# A nanobody against a two-component regulator propeller protein

The starting design was a 126-residue nanobody that sat mainly against the β-strands of its target, a two-component regulator propeller domain-containing protein from the Terrabacteria group. The target sequence may represent only one domain. All structures and binding outcomes here came from computation, not experiment.

Target: GLPVGHVTKFFKDSQGFLWVGSDNGLARFDGSNVVHYLTGNKDSVQTNGSFIHNILEDKKNNLWIFTNKSLCYYQRSLNKIHF

Starting design: QVQLVESGGGLVQAGGSLRLSCAASGNIFDIGMVGWYRQTPGSQRELVATIIINKSSSAGNTNYVDSVKGRFTISGDNAKNTVYLQMSSLKPEDTAVYYCNLEQFDYEEEKVLRYWGQGTQVTVSS

Backbone model:
């Protein structure tokens, strides 16, 4: 299902995915499936970096993800977030 | 391959105003996050304010720490690759070296790069 928590941002990317940012990470929805990113599960270090402030798509169709502590970058071809 | 130069610091009386500038040169990408930080001797650098920079758009999101809300304003000028910190109603506790910081994604190294300026001193006399 979709992420739980307070939704802070909706963003529809150029590929038709709906990205849902929240105070506990980010989810990608394609109409049927949900993929979760930047939840507490993948990060053993205590941070406030899961609060999603904004999402922007760049000219390469990858995403810049702005959190309360840092910039993150989503590379679509690898389905990977860089810090 | 990015240089950041802060300017605009100096000595000012309490209640006064200063405008700091952070001019960036080198390989500046279309999207980034710029922050102002400050540091007093013996302490860690602390965040003051941030702005999202997007050269394809005029609007950037800003965030401030509570101690400066309503007194400081961060803004950008994409044509000049410069970010400003307008400081008003200055207090002696605002005395610090102010640093600007740029974060942008390095596509070749596949990581976020962080650049710092050398800092500019702000001294607020009581």
């Amino acid at each position: 299902g979709l992420p739980v928590g307070h939704v802070t941002k909706f963003f529809k990317d150029s590929q038709g995915f709906l990205w849902v940012g929240s105070d506990n990470g980010l989810a990608r929805f394609d109409g049927s499936n949900v993929v979760h990113y930047l939840t507490g599960n993948k990060d053993s270090v205590q941070t406030n970096g899961s609060f999603i402030h904004n999402i922007l798509e760049d000219k390469k169709n990858n995403l810049w993800i702005f959190t309360n502590k840092s910039l993150c970058y989503y590379q679509r071809s690898l389905n990977k977030i860089h810090f | 391959q990015v240089q950041l130069v802060e300017s605009g610091g100096g000595l000012v009386q309490a209640g006064g105003s200063l405008r700091l500038s952070c001019a960036a040169s080198g390989n500046i990408f279309d999207i980034g996050m710029v922050g102002w930080y400050r540091q007093t001797p013996g302490s860690q650098r602390e965040l003051v304010a941030t702005i999202i920079i997007n050269k394809s758009s005029s609007a950037g999101n800003t965030n401030y720490v509570d101690s400066v809300k309503g007194r400081f304003t961060i803004s950008g000028d994409n044509a000049k690759n410069t970010v400003y910190l307008q400081m008003s109603s200055l207090k002696p506790e605002d005395t610090a070296v102010y640093y600007c910081n740029l974060e942008q994604f390095d596509y070749e190294e596949e990581k976020v790069l962080r650049y710092w300026g050398q800092g500019t001193q702000v001294t607020v006399s009581s």

Residues are numbered sequentially along each chain, without an antibody numbering scheme. From the binder's CDR1, Ile31 lay against target Trp64 and Met33 against Phe66 and Ser70, while Ile52 of CDR2 also met Phe66. CDR3 supplied the rest. Glu103 rested on target Leu71 and hydrogen-bonded to its backbone, and Phe105 sat among Trp64, Tyr73 and His82. Binder Tyr107 hydrogen-bonded to target Asp58 and Tyr73 and leaned on Lys60 and Tyr73. Binder Glu110 touched target His82 and bonded to it through its own backbone, and Val112 contacted Leu71 and Phe83, pairing main chains with the latter.

Each mutant carried substitutions in the binder and was compared with the template, the best design up to that point.

Mutant 1. E103Q/F105D was predicted to bind worse than the starting design. No reliable pose emerged, so the new contacts could not be read. Gln would remove the charge from the side chain beside target Leu71, and Asp would put a small, charged group where a phenyl ring had met Trp64, Tyr73 and His82. Burying a carboxylate among aromatic rings is usually costly, but the two effects were not separated.

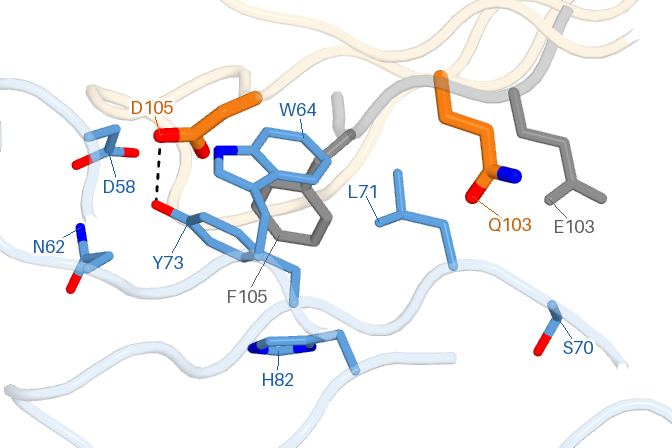
E103Q/F105D near target Trp64, Leu71, Tyr73 and His82, with old side chains in gray, new ones in orange and target residues in blue. Dashes in these pictures mark polar contacts in a single prediction; some don't hold up in repeat predictions, and the text doesn't count them.

Mutant 2. With N54D/E110G, predicted affinity was lower. In CDR2, binder Asn54 had only grazed target Leu56, whereas Asp54 lay against Lys59. Gly110 kept the backbone hydrogen bond to target His82 but had no side chain to rest on it. The nanobody also shifted: Ile31 moved from target Trp64 to Lys60, Met33 reached Trp64 and Ile52 reached Asp58, while Phe105 left Trp64 and Tyr107 lost its bond to Asp58. Glycine may have loosened CDR3, although either substitution could have contributed.

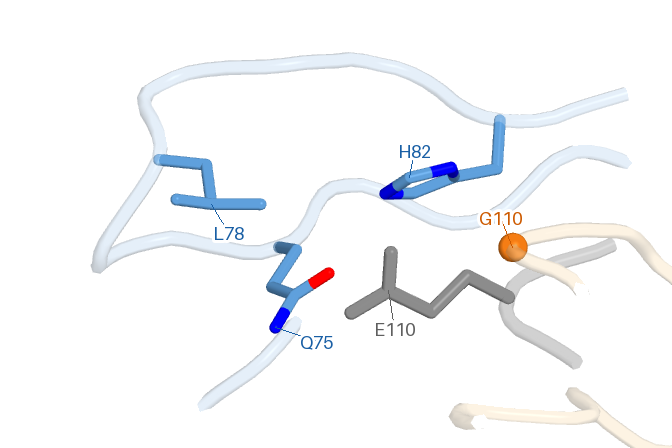
E110G with target Gln75, Leu78 and His82.

Mutant 3. I31L/V112I left predicted affinity about the same. Leu31 did not keep the contact Ile31 had made with target Trp64. Ile112 touched Trp64, Cys72, Tyr73 and Phe83, but gave up Leu71 and the main-chain pairing with Phe83. Binder Phe105 also came off Trp64, and the Glu110 side chain off His82. Gains and losses may have cancelled, and the starting design remained the template.

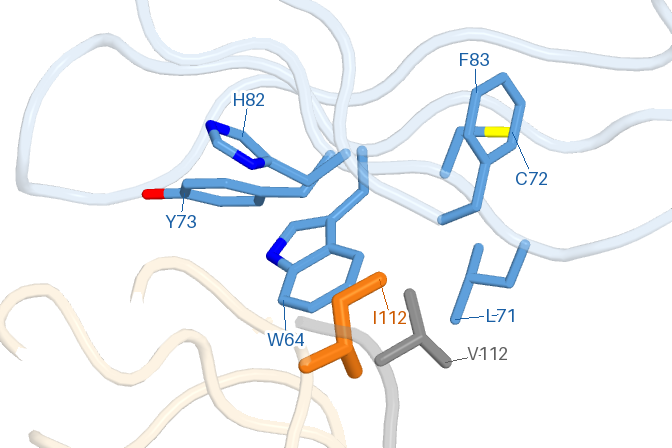
V112I among target Trp64, Leu71, Cys72, Tyr73, His82 and Phe83.

Mutant 4. M33R/N54D was predicted to bind far better. Arg33 kept methionine's contacts with target Phe66 and Ser70, added Leu71, and hydrogen-bonded to the backbone of Thr67 and Asn68. Arginine suits such a site because its aliphatic stem can lie along hydrophobic groups while its tip donates hydrogen bonds to exposed carbonyls. Binder Asp54 made no lasting contact. Framework Leu47 came against target Asn68, and the Glu110 side chain left His82. The contacts pointed to Arg33, though this pair alone could not assign the credit. Both substitutions were carried forward in the new template.

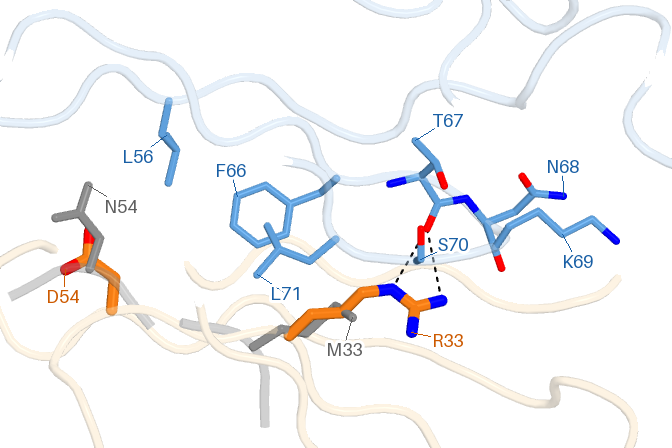
M33R/N54D with target Leu56 and the stretch from Phe66 to Leu71.

Mutant 5. Y107T/E110K had lower predicted affinity than the new template. Binder Tyr107 had hydrogen-bonded to target Asp58 and lain against Lys60, Trp64 and Tyr73, but the shorter Thr reached only Tyr73. Lys110 touched target His82 without the backbone bond that Glu110 had made. Binder Arg33 also lost its bond to Asn68 and its contacts with Ser70 and Leu71, suggesting that a change in CDR3 could unsettle CDR1.

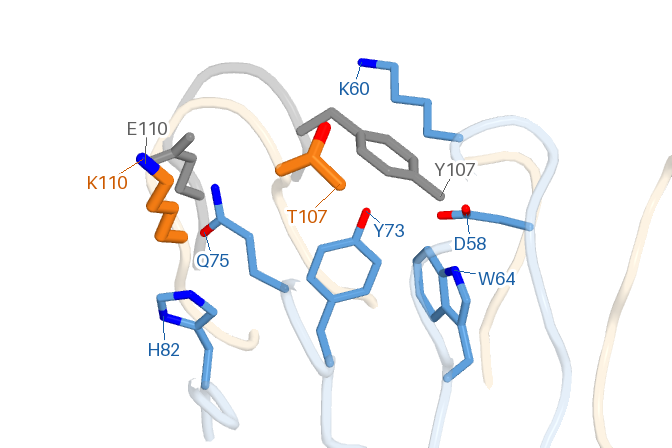
Y107T/E110K with target Asp58, Lys60, Trp64, Tyr73, Gln75 and His82.

Mutant 6. For Y107R/V112I, predicted affinity was far lower. Arg107 formed a salt bridge with target Asp58 and still touched Lys60, but no longer met Trp64 or Tyr73. Ile112 contacted Leu71 and Phe83, as valine had. Elsewhere, binder Arg33 gained a hydrogen bond to the backbone of target Lys69, and Leu47 left Asn68. An exposed salt bridge, next to a like-charged lysine, was probably a poor exchange for the tyrosine ring.

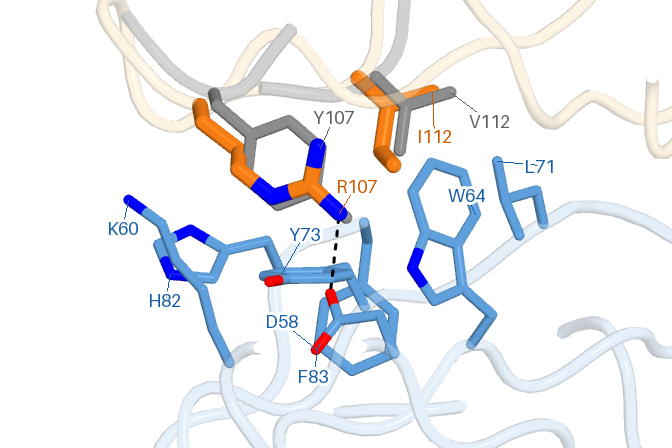
Y107R/V112I with target Asp58, Lys60, Trp64, Leu71, Tyr73 and Phe83.

Mutant 7. V112I alone was predicted to bind about as well as the template and was not kept. Ile112 held on to target Leu71 and Phe83 and added Cys72 and His82, so a wider footprint brought no clear benefit. This result pointed to Y107R as the main cause of the drop in mutant 6.

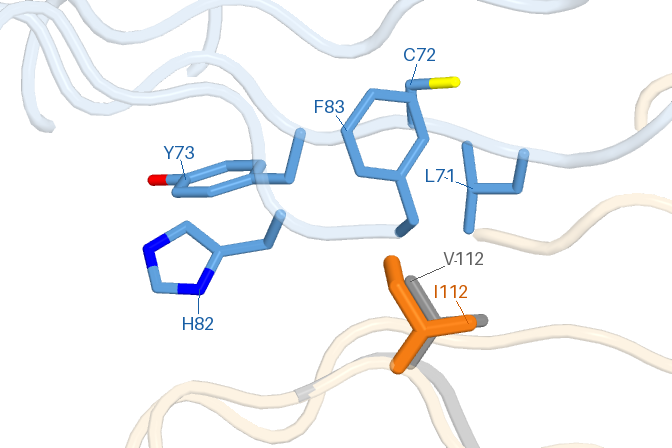
V112I beside target Leu71, Cys72, Tyr73, His82 and Phe83.

Mutant 8. R33P/V112F was predicted to bind far worse. Pro33 touched target Trp64 and Phe66 but could not donate arginine's hydrogen bonds. The bulkier Phe112 left Leu71 and spread over Trp64, Cys72, Tyr73, His82 and Phe83. The pose moved, with binder Ile52 trading target Asn54 for Leu56, Asp58 and Trp64, Ile31 leaving Trp64, and Leu47 leaving Asn68. Losing arginine and crowding position 112 were both plausible causes.

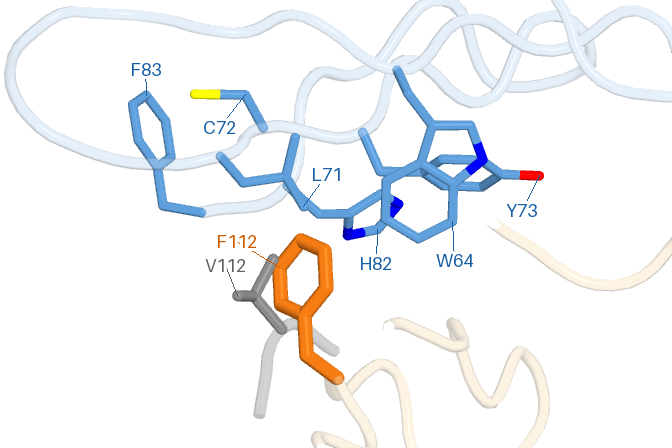
V112F with target Trp64, Leu71, Cys72, Tyr73, His82 and Phe83.

Mutant 9. F105N lowered predicted affinity. Asn105 retained target Trp64 but lost Tyr73 and His82. Neighbouring binder Tyr107 lost both its bond to Asp58 and its contact with Tyr73, and Leu47 left Asn68. New contacts from binder Ile31 to Phe66, Glu110 to Tyr73 and Val112 to Trp64 did not compensate. The ring at 105 apparently both covered the target's aromatic patch and helped to position Tyr107.

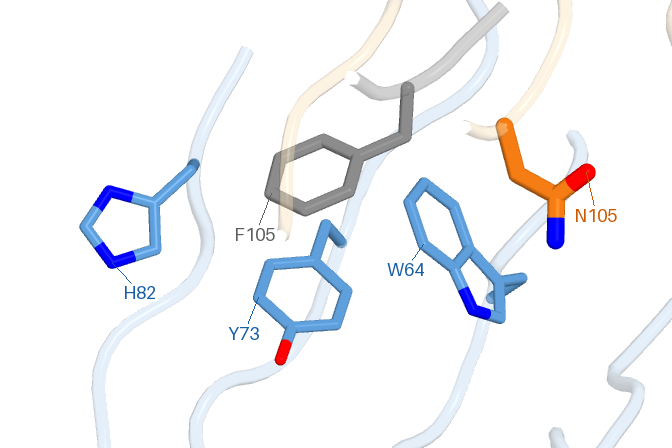
F105N facing target Trp64, Tyr73 and His82.

Mutant 10. With R33N, predicted affinity was far lower. Asn33 touched only target Phe66, losing Ser70, Leu71 and the bonds to the backbone of Thr67 and Asn68. Asparagine can donate hydrogen bonds but was probably too short to deliver them. Since Asp54 was still present, this supported Arg33 as the main source of the gain in mutant 4.

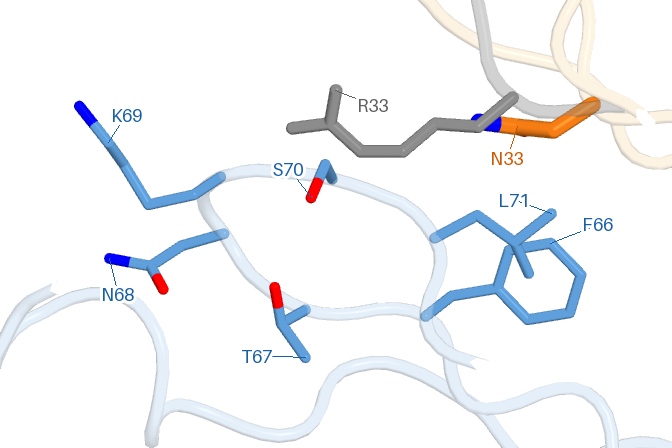
R33N beside the target stretch from Phe66 to Leu71.

Mutant 11. R33Q was also predicted to bind far worse. Despite being a methylene longer than Asn, Gln33 likewise met only target Phe66. A neutral amide seemed unable to replace the reach and charged tip of arginine.

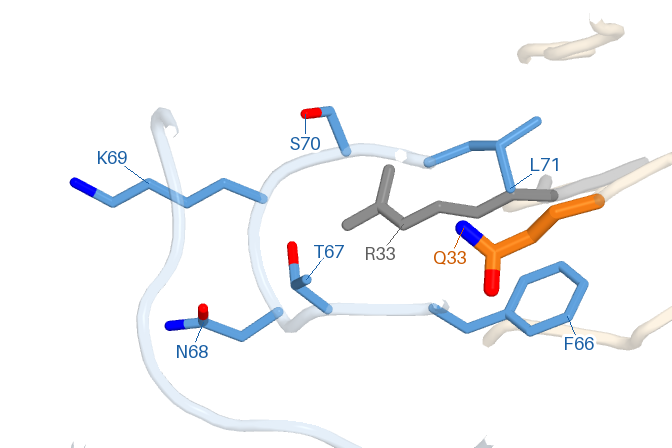
R33Q with target Phe66, Thr67, Asn68, Lys69, Ser70 and Leu71.

Mutant 12. Predicted affinity was lower for F105V. Val105 contacted target Trp64 and Leu71 but fell short of Tyr73 and His82. As in mutant 9, binder Tyr107 came off Tyr73 while Glu110 moved onto it. Valine kept the position hydrophobic, so the missing feature was probably the size and flat face of a ring.

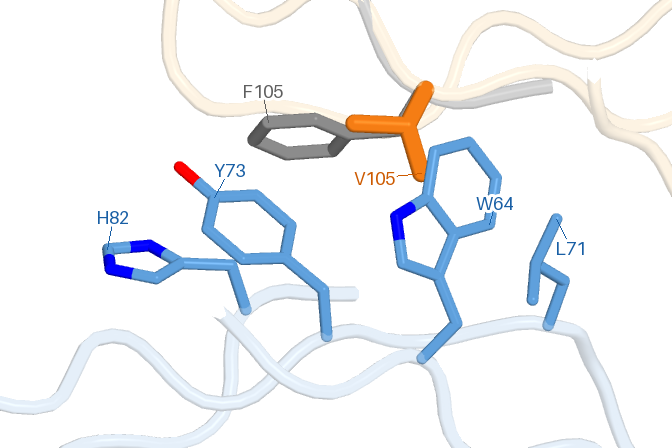
F105V with target Trp64, Leu71, Tyr73 and His82.

Mutant 13. R33H/Y107R was predicted to bind far worse. The model gave no dependable pose from which to explain this. Both original side chains were gone, the arginine that had bonded to the target backbone at Thr67 and Asn68 and the tyrosine that had linked Asp58 with Trp64 and Tyr73. Their separate shares of the loss were unknown.

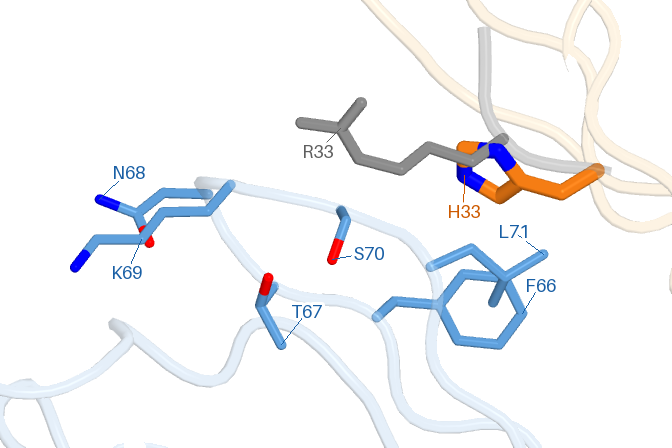
R33H near target residues Phe66 to Leu71.

Mutant 14. R33V gave far lower predicted affinity. Again the binding geometry was uncertain, so no new contacts could be assigned. A short, branched side chain without hydrogen-bond donors would be expected to miss the target backbone that arginine had engaged.

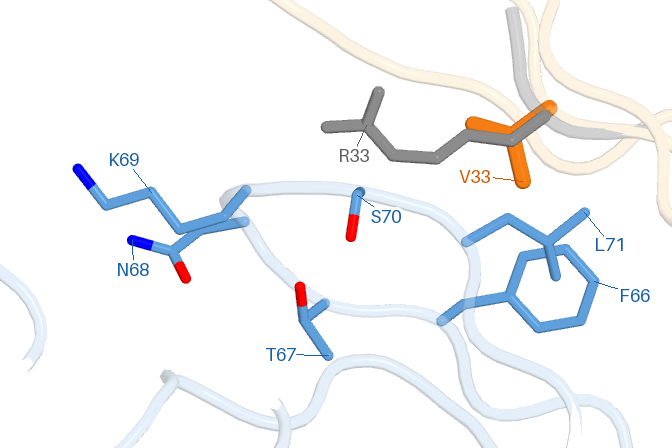
R33V laid onto the template's pose, with target residues Phe66 to Leu71.

Mutant 15. F29S/R33M was predicted to bind worse. Binder position 29 had no stable contact as either Phe or Ser. Met33 lay against target Phe66 and Ser70, as at the start, without Leu71 or arginine's hydrogen bonds. Binder Asp54 touched Leu56, Val112 regained its main-chain pairing with Phe83, and Leu47 left Asn68. The loss was milder than with Asn, Gln or Val at 33, perhaps because methionine mimics arginine's long stem, though F29S clouded the comparison.

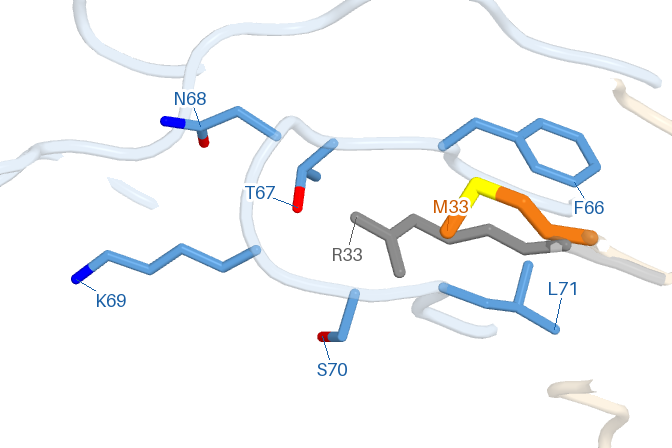
R33M against target Phe66, Ser70 and neighbouring residues.

Mutant 16. F105W was predicted to bind better. Trp105 lay against target Tyr73 and His82 but no longer touched Trp64, and binder Glu110 lost its backbone bond to His82. These changes alone did not explain the gain. The broader indole may have covered Tyr73 and His82 more fully, which would fit the losses with Asn and Val, neither of which reached them. The substitution was kept.

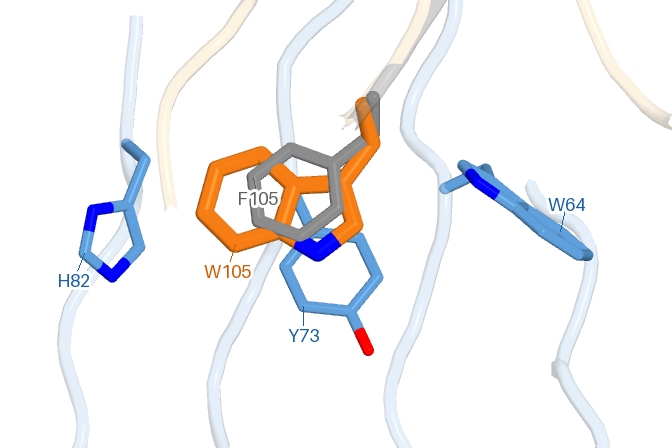
F105W with target Trp64, Tyr73 and His82.

The best design overall was mutant 16, carrying M33R/N54D/F105W. It was predicted to bind far better than the starting design, and its interface was modelled with confidence.

Final design: QVQLVESGGGLVQAGGSLRLSCAASGNIFDIGRVGWYRQTPGSQRELVATIIIDKSSSAGNTNYVDSVKGRFTISGDNAKNTVYLQMSSLKPEDTAVYYCNLEQWDYEEEKVLRYWGQGTQVTVSS

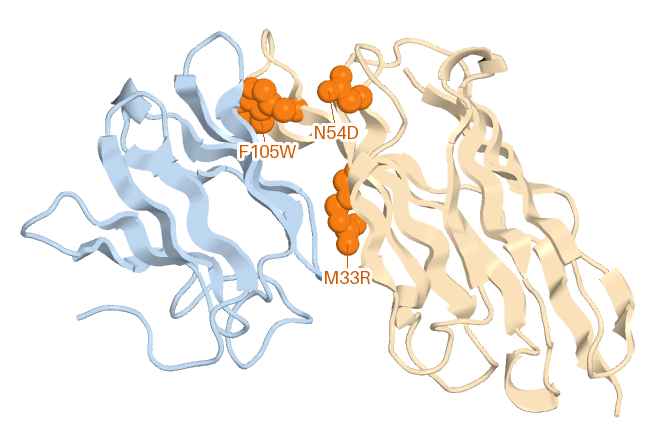
The final complex, with the target in pale blue, the binder in pale orange and the side chains that differ from the start as orange spheres.

For this target, the predictions favored three main anchors on the binder. Position 33 called for arginine, long enough to lie along target Phe66, Ser70 and Leu71 and bond to the backbone of Thr67 and Asn68. Position 105 called for a large aromatic ring against Tyr73 and His82, with Trp ahead of Phe. Position 107 did best as tyrosine, combining a hydrogen bond to Asp58 with ring contacts to Lys60, Trp64 and Tyr73.

Around these, the final model had binder Ile31 on target Trp64, Ile52 on Asn54 and Phe66, and Glu103 on Ser70 and Leu71, still bonded to the Leu71 backbone. Framework Leu47 and Asn63 met target Asn68 and His53, respectively. Val and Ile served about equally at binder position 112, beside Phe83, and Asp54 showed no demonstrated benefit of its own.

The predictions argued against shorter side chains at 33, small ones at 105, and giving up the ring at 107, even for a salt bridge. Gln103, Gly110, Lys110 and Phe112 appeared only in pairs with lower predicted affinity, so their individual effects remained unresolved.